Mutations in an antibody Fv against polyketide synthase

Target, polyketide synthase: MPVQLTATEIEQWLVGRVVAYGKIQADDFTVDTPLAELGLDSVYALTLCGDIEDEFQLEVDPTIVWDHPTIRELAEGILQRAEE

Starting Fv, numbered sequentially along each chain: VH: QVQLVQSGAEVKKPGASVKVSCKASGYTFTRYFMHWVRQAPGQGLEWMGYIRTKSGRAKYHQNFKDRVTMTRDTSISTAYMELSRLRSDDTAVYYCARLHLKPRYGPALYYWGQGTTVTVSS VL: DIVMSQSPSSLSASVGDRVTITCKSSQSLLWNGLNYNKLAWYQQKPGKSPKLLILWASNRASGVPDRFSGSGSGTDFTLTISSLQPEDFATYYCQQNQGSYTFGQGTKLEIK

Predicted complex (target, then binder):
């Protein structure tokens, strides 16, 4: 059967984005750490939304970060949105 | 049931512009980005960019960014690609294409329009 | 921009042959360190739009026969047709989809 992308794989991608922004190291947070604690100000939140749009080729409202305030929840939200 | 239907063939002179349309049906137009790809006669596929259909913001390949404009009209579910200052080497078939967003399909171009032949000649 | 290099540019083979086409990228296509690669393969027959064959380097798209398989990781990728059929006469393209969506130059497959 073809490989299907999972919420856990989206979580790992999101971890990579957060680390690449340079505010926090991978071993200083978990996928359940609130996004507000990851050093994501409004500029980095918009950058993350843009990266999500480009990576997954889907339009997202910036409120997705507020509606899904952890990496785990955001990954689930992305997966649900992509399955529509 | 997804369909991408493109405008008809165009013949243009060097220096002119061409605007190709791509009418989408069978899905919610603003949920999916639209890509544009061209193919000169006997040549390979060349990616030109995509437009975010909801916002209208586009990303262009650097080879085209000075001459291409991608737009859309959400009221008629139609994407447009306009190429200006045409040269003879812009002679090509121009395609619109869209991803299938289900996770197993990934970021690959699944749905394609039928293509629009643009001929640029003196 | 990520440069995609295909080889060979053309080949001829007989029905029933095993055919291998390679694709190299100038940068790794691994998706953020996961074992997924942002590489697709397309088939195009004369006068037709391209058809998606393989995504994520190794996953067949819906309706693609089992004789088509993709493999490779990082920068080196292979499309294999395990038993060539007459309908497989076409040009094949690899494509990276890491930020941009650039194609290889194509491989034209001719059936003897």
């Amino acid at each position: 059967m073809p490989v299907q992308l999972t919420a856990t794989e989206i979580e790992q991608w999101l971890v990579g984005r957060v680390v690449a922004y340079g505010k926090i190291q991978a071993d200083d947070f978990t996928v359940d750490t609130p996004l507000a604690e990851l050093g994501l100000d409004s500029v980095y939140a918009l950058t993350l939304c843009g990266d999500i749009e480009d990576e997954f080729q889907l339009e997202v409202d910036p409120t997705i970060v507020w509606d899904h305030p952890t990496i785990r929840e955001l990954a689930e939200g992305i997966l649900q949105r992509a399955e529509e | 049931q997804v369909q991408l239907v493109q405008s008809g063939a165009e013949v243009k002179k060097p220096g002119a512009s061409v605007k190709v349309s791509c009418k989408a049906s069978g899905y919610t137009f603003t949920r999916y980005f639209m890509h544009w790809v061209r193919q000169a006669p006997g040549q390979g596929l060349e990616w030109m960019g995509y437009i975010r259909t909801k916002s209208g913001r586009a990303k262009y390949h650097q080879n085209f960014k000075d001459r291409v404009t991608m737009t859309r009209d959400t009221s008629i579910s139609t994407a447009y690609m306009e190429l200006s200052r045409l040269r003879s080497d812009d002679t090509a078939v121009y395609y619109c294409a869209r991803l299938h967003l289900k996770p197993r399909y990934g970021p690959a171009l699944y749905y394609w329009g039928q293509g629009t032949t643009v001929t640029v000649s003196s | 921009d990520i440069v995609m290099s295909q080889s060979p540019s053309s080949l001829s083979a007989s029905v029933g042959d095993r055919v291998t086409i390679t694709c190299k990228s100038s940068q790794s296509l691994l998706w953020n360190g996961l074992n997924y690669n942002k590489l697709a393969w397309y088939q195009q027959k004369p006068g037709k739009s391209p058809k998606l064959l393989i995504l994520w380097a190794s996953n067949r798209a819906s309706g693609v026969p089992d004789r088509f398989s993709g493999s490779g990781s990082g920068t080196d990728f292979t499309l294999t047709i395990s038993s060539l059929q007459p309908e497989d006469f076409a040009t094949y393209y690899c494509q990276q989809n890491q930020g941009s969506y650039t194609f290889g130059q194509g491989t034209k497959l001719e059936i003897k």

All structures and effects described here were computed from a model of the interface, not measured.

Mutant 1. Heavy R104Y + light Y36R altered two loops. Heavy R104, in CDR-H3, only grazed target V3 and Q4, while light Y36, in CDR-L1, rested against target V3 and hydrogen-bonded to E9. The variant had higher predicted affinity than the starting design and became the baseline. Heavy Y104 lay against target Q4, L5, L79 and A82, hydrogen-bonding to E83 and the L5 backbone. Light R36 formed a salt bridge with target E9 and hydrogen bonds to the P2 and Q4 backbone. Both added packing and charge pairing may have helped.

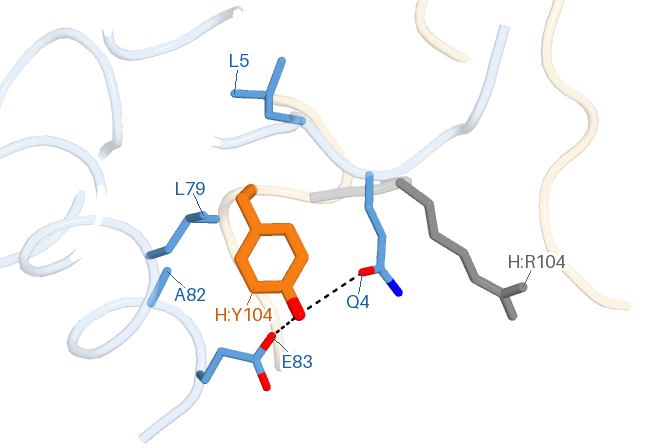
Heavy R104Y near target Q4, L5, L79, A82 and E83, with the old side chain gray, the new one orange and target residues blue. In every panel, a dashed line is a polar contact in that particular model; the text counts only contacts that most of the models share.

Mutant 2. Light W31L + light W56I replaced tryptophans in CDR-L1 and CDR-L2. Light W31 covered target L5, W13 and F56 and hydrogen-bonded to E55; light W56 touched target L5 and bonded to the V3 backbone. Scoring suggested poorer predicted binding, so the baseline stood. Light L31 merely brushed target E55, and light I56 reached only target V3. The smaller side chains, although hydrophobic, probably could not replace tryptophan's broad ring and hydrogen-bond donor.

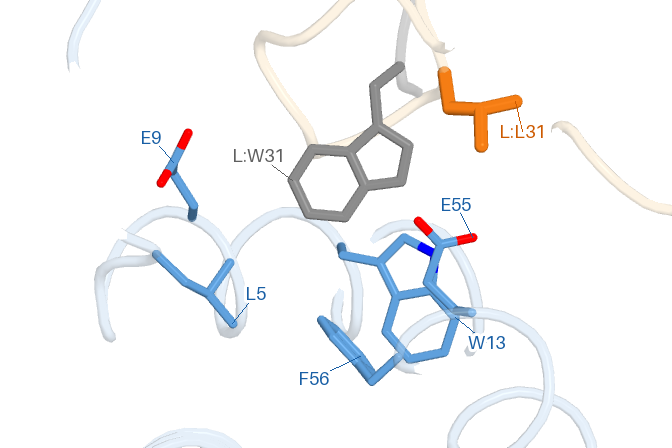
Light W31L beside target L5, E9, W13, E55 and F56.

Mutant 3. Heavy Y104N + light R36Y changed the tyrosine spanning target Q4, L5, L79, A82 and E83 and the arginine paired with target E9. For this variant, predicted affinity declined, and neither mutation was kept. Heavy N104 touched only target A82. Light Y36 still hydrogen-bonded to target E9, but without the salt bridge or backbone bonds. Either loss could have contributed.

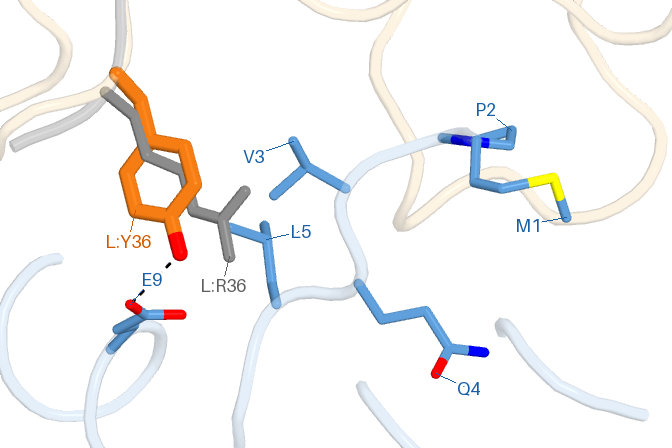
Light R36Y beside target M1 through L5 and E9.

Mutant 4. Heavy R31M + heavy F33K altered CDR-H1, where heavy R31 touched target E84 and heavy F33 lay across target E53, Q57, L58 and E59. With these mutations, the Fv was expected to bind far worse, and the baseline was retained. The model could not place the mutant reliably, so its contacts were unknown. Losing the aromatic ring was a plausible cause, since a flexible, charged lysine offers no comparable flat surface.

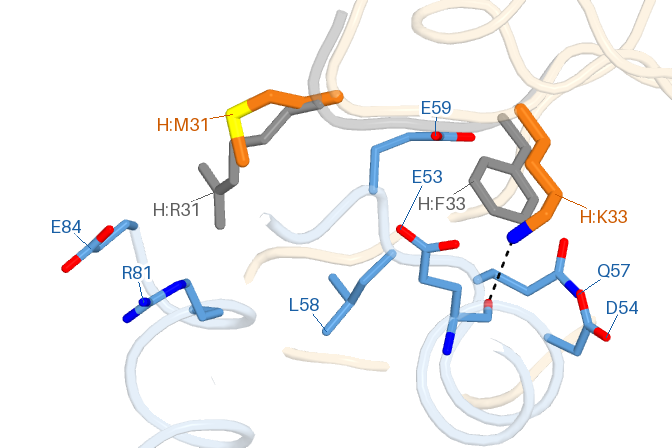
Heavy R31M + heavy F33K with target E53, Q57, L58, E59 and E84.

Mutant 5. Heavy H35Y + heavy R52S changed a CDR-H1 histidine that hydrogen-bonded to target Q57 and a CDR-H2 arginine that formed a salt bridge with target D54. The variant's predicted affinity was far lower than the baseline's, and it was dropped. No dependable structure of the complex emerged. Serine presumably sacrificed the charge pairing, and tyrosine may have crowded target Q57, but both explanations remained conjecture.

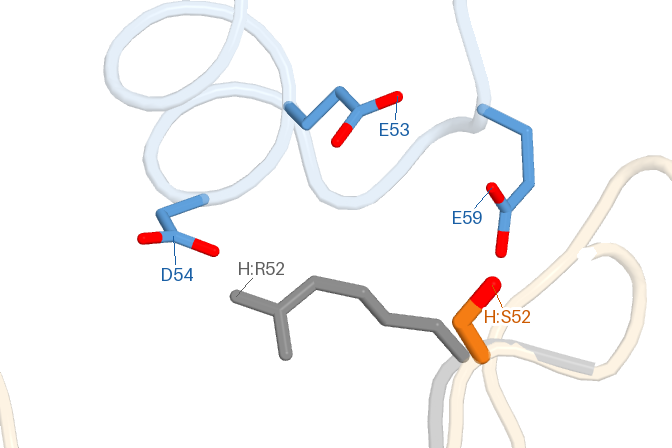
Heavy R52S, overlaid on the baseline's pose, near target E53, D54 and E59.

Mutant 6. Heavy L101K + heavy P103N put polar residues into CDR-H3. Heavy L101 had skimmed target A82, and heavy P103 had rested against it. Scoring pointed to better predicted binding, making this the baseline. Neither new residue held a consistent target contact, and heavy F33 lost touch with target E53, so the contacts did not explain the gain. Extra positive charge near an acidic target, or a loop freed from proline's constraint, might have contributed.

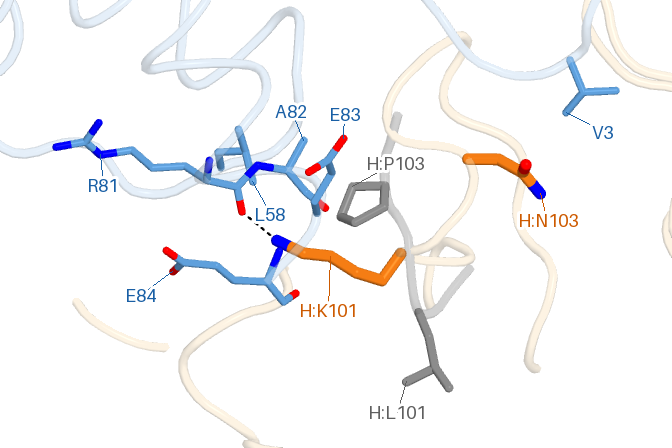
Heavy L101K + heavy P103N near target R81 through E84, with the old binder overlaid on the new pose.

Mutant 7. Heavy F33P + light R36Y replaced the ring lying over target Q57, L58 and E59 and the arginine engaging target E9 and the P2 and Q4 backbone. For this variant, computed affinity fell, leaving the baseline in place. Heavy P33 reached only target Q57, and light Y36 again offered target E9 a hydrogen bond without a complementary charge. Reduced packing and weaker electrostatic attraction were both likely factors.

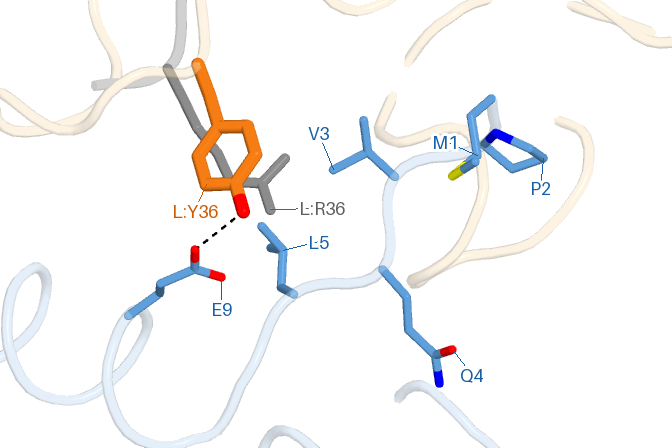
Light R36Y with target P2, V3, Q4, L5 and E9.

Mutant 8. Heavy N103L + light K38Y changed an asparagine with no persistent target contact and a CDR-L1 lysine that formed a salt bridge with target E55. With both in place, the Fv was predicted to bind much worse, so they were discarded. Heavy L103 nestled against target L5, F56, L79 and A82, while light Y38 hydrogen-bonded to target E55. Light W31 also stopped packing against that glutamate. Lost charge pairing and disturbed neighbors may have outweighed the new hydrophobic contacts.

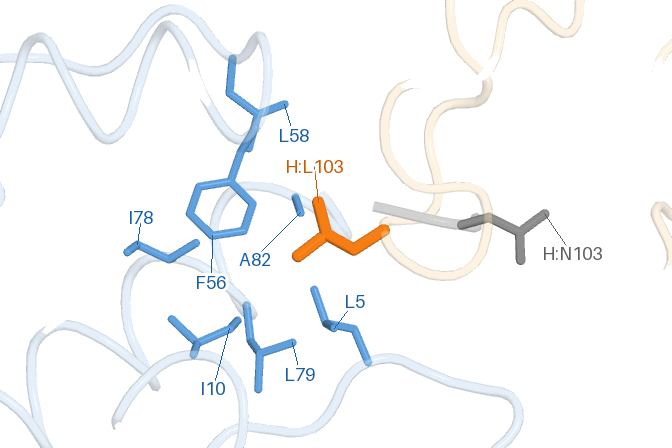
Heavy N103L among target L5, F56, L79 and A82.

Mutant 9. Heavy Y104R + heavy Y105F changed adjacent CDR-H3 tyrosines. Both touched target Q4 and L5, and heavy Y105 also reached target V3. The variant's predicted affinity was similar to that of the baseline, which was kept. Heavy R104 now met target L58 and A82, while heavy F105 met target L5, I10, F56, L79 and A82. The loop seemed able to exchange one set of contacts for another of comparable value.

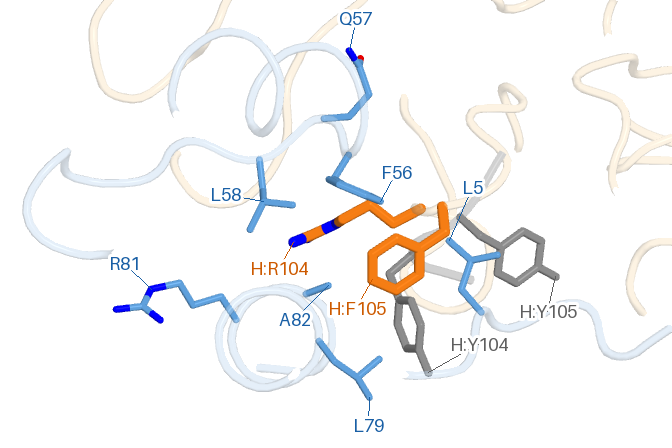
Heavy Y104R + heavy Y105F near target L5, F56, L58, L79 and A82.

Mutant 10. Heavy K102R + light L34G replaced a CDR-H3 lysine that lacked a stable target partner and a CDR-L1 leucine lying against target E9 and Q12. Scoring suggested stronger predicted binding, and both mutations entered the baseline. Heavy R102 hydrogen-bonded to the target Q57 backbone and touched L58 and A82, while light G34 scarcely reached target Q12. Heavy R57 also gained a salt bridge with target E59, and heavy N103 a backbone bond with target L5. Arginine's longer reach may have helped, although glycine's flexibility could also have mattered.

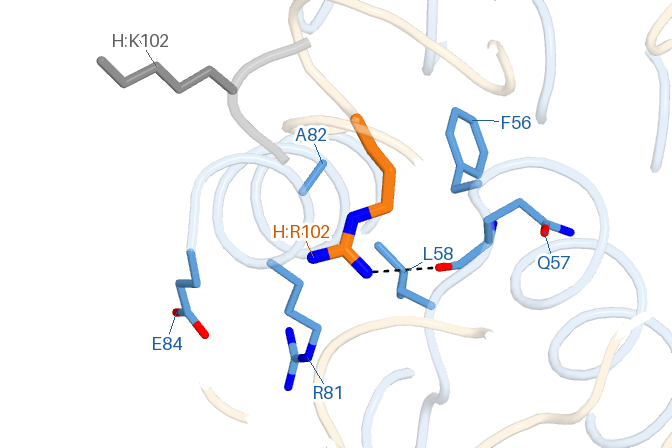
Heavy K102R near target Q57, L58 and A82, with the old binder overlaid on the new pose.

Mutant 11. Heavy R31Y + heavy K54R changed an arginine that just brushed target E84 and a CDR-H2 lysine whose backbone hydrogen-bonded to target E59. For this variant, modelled affinity held about steady, and the baseline stayed. Heavy Y31 found no lasting partner, while heavy R54 kept the backbone bond and leaned against target E59. Little was probably at stake, since one original contact was marginal and the other required no particular side chain.

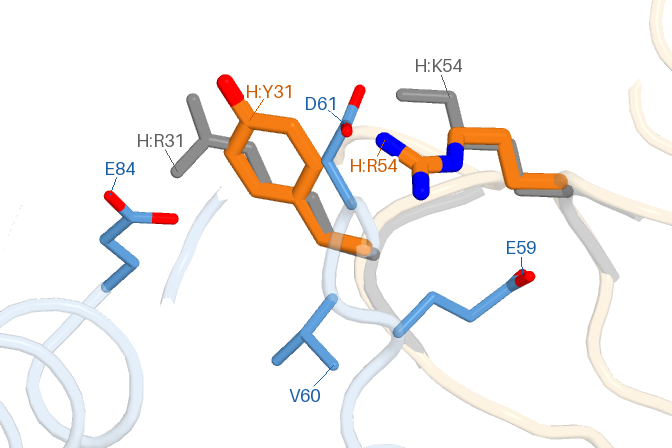
Heavy R31Y + heavy K54R with target E59, V60, D61 and E84.

Mutant 12. Light W31Q + light R36Y both fell in CDR-L1. The tryptophan spanned target L5, E9, W13, E55 and F56, and the arginine engaged target E9 and the V3 and Q4 backbone. Once they were replaced, the Fv was expected to bind far worse, and the mutant was set aside. Light Q31 touched only target W13, and light Y36 only target E9. Heavy R52 also lost its salt bridge with target D54. Stripping both packing and charge from one loop probably loosened the wider interface.

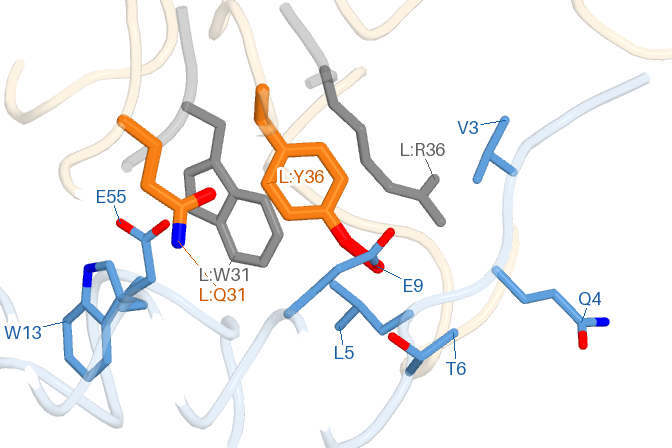
Light W31Q + light R36Y near target V3, L5, E9, W13 and E55.

Mutant 13. Heavy Y104S + light Y101T shortened two tyrosines. Heavy Y104 touched target P2 and hydrogen-bonded to Q4; light Y101, in CDR-L3, hydrogen-bonded to target Q57. The variant had roughly the baseline's predicted affinity and was not carried forward. Heavy S104 met target V3, and light T101 made no regular contact. Heavy Y105 gained contacts with target L5 and the E55 backbone, which may have compensated, or neither replaced ring contributed much.

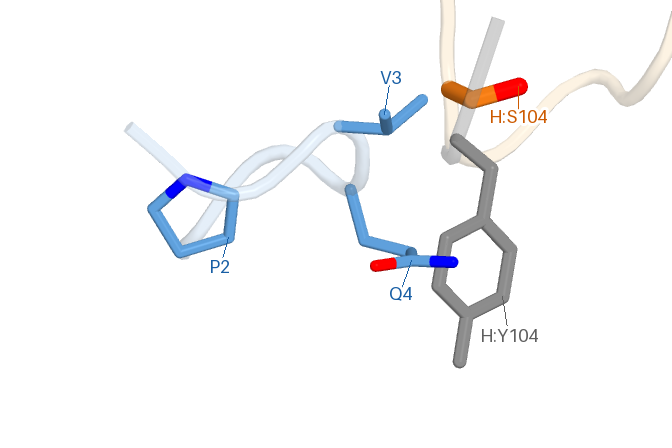
Heavy Y104S beside target P2, V3 and Q4.

Mutant 14. Heavy R52L + light R36Q exchanged arginines for neutral residues. Heavy R52 had formed salt bridges with target E53 and D54, and light R36 with target E9. Scoring indicated poorer predicted binding, so the baseline remained. Heavy L52 retained only its packing against target E59, and light Q36 hardly reached target V3. These acidic patches apparently favored positive partners, and a new salt bridge from heavy K59 to target D54 seemed insufficient compensation.

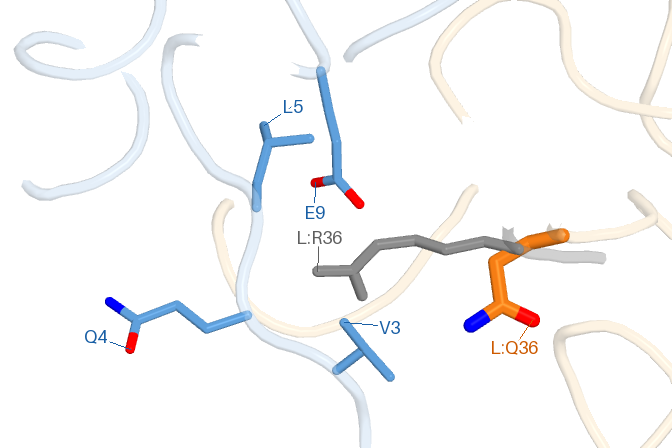
Light R36Q beside target V3, Q4, L5 and E9.

Mutant 15. Heavy F33G + light N59L changed the phenylalanine covering target Q57, L58 and E59 and a CDR-L2 asparagine touching target P2. For this variant, predicted affinity declined sharply, and the baseline was kept. Heavy G33 had no sustained target contact, while light L59 settled against target M1 and V3. Hydrogen bonds from heavy Y50 and R102 to target Q57, and from heavy K54 to target E59, disappeared. The ring may have supported these surrounding bonds, although its effect was not isolated.

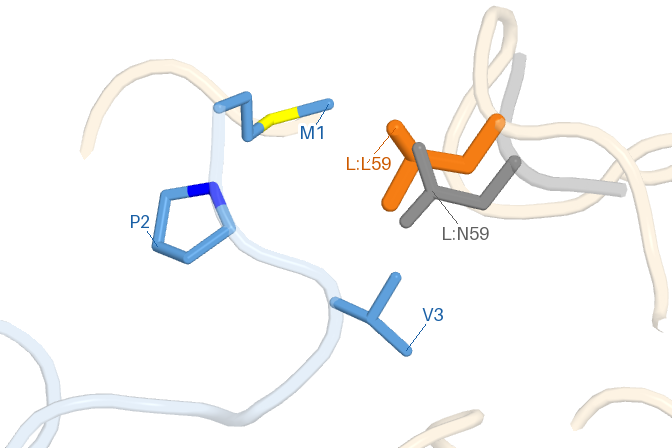
Light N59L beside target M1, P2 and V3.

The best design overall was mutant 10, which was predicted to bind far better than the starting Fv. It carried heavy L101K + K102R + P103N + R104Y and light L34G + Y36R.

Final sequence: VH: QVQLVQSGAEVKKPGASVKVSCKASGYTFTRYFMHWVRQAPGQGLEWMGYIRTKSGRAKYHQNFKDRVTMTRDTSISTAYMELSRLRSDDTAVYYCARLHKRNYYGPALYYWGQGTTVTVSS VL: DIVMSQSPSSLSASVGDRVTITCKSSQSLLWNGGNRNKLAWYQQKPGKSPKLLILWASNRASGVPDRFSGSGSGTDFTLTISSLQPEDFATYYCQQNQGSYTFGQGTKLEIK

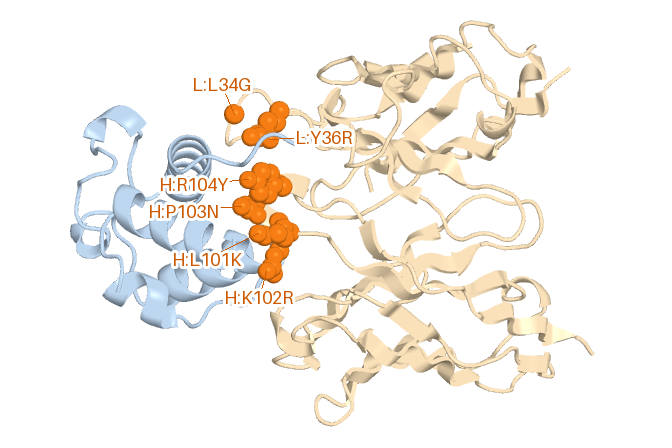
The final complex, with the target pale blue, the binder pale orange and side chains differing from the start shown as orange spheres.

Against this target, the predictions favored positive side chains facing acidic ones: light R36 at target E9, light K38 at target E55, and heavy R52 at target E53 and D54. They also favored broad aromatic rings, with light W31 over target L5, W13 and F56, and heavy F33 across target Q57 to E59. Heavy H35 and Y50 supplied hydrogen bonds to target Q57. Because mutations came in pairs, these roles were inferred, with the most repeated support for light R36 and heavy F33.

In CDR-H3, the predictions favored a basic, polar stretch of heavy K101, R102 and N103, and they tolerated some variation at heavy 54, 104 and 105 and light 101. They argued against shrinking heavy F33 or light W31, and against neutralizing heavy R52, light R36 or light K38, even when the replacement could still form a hydrogen bond.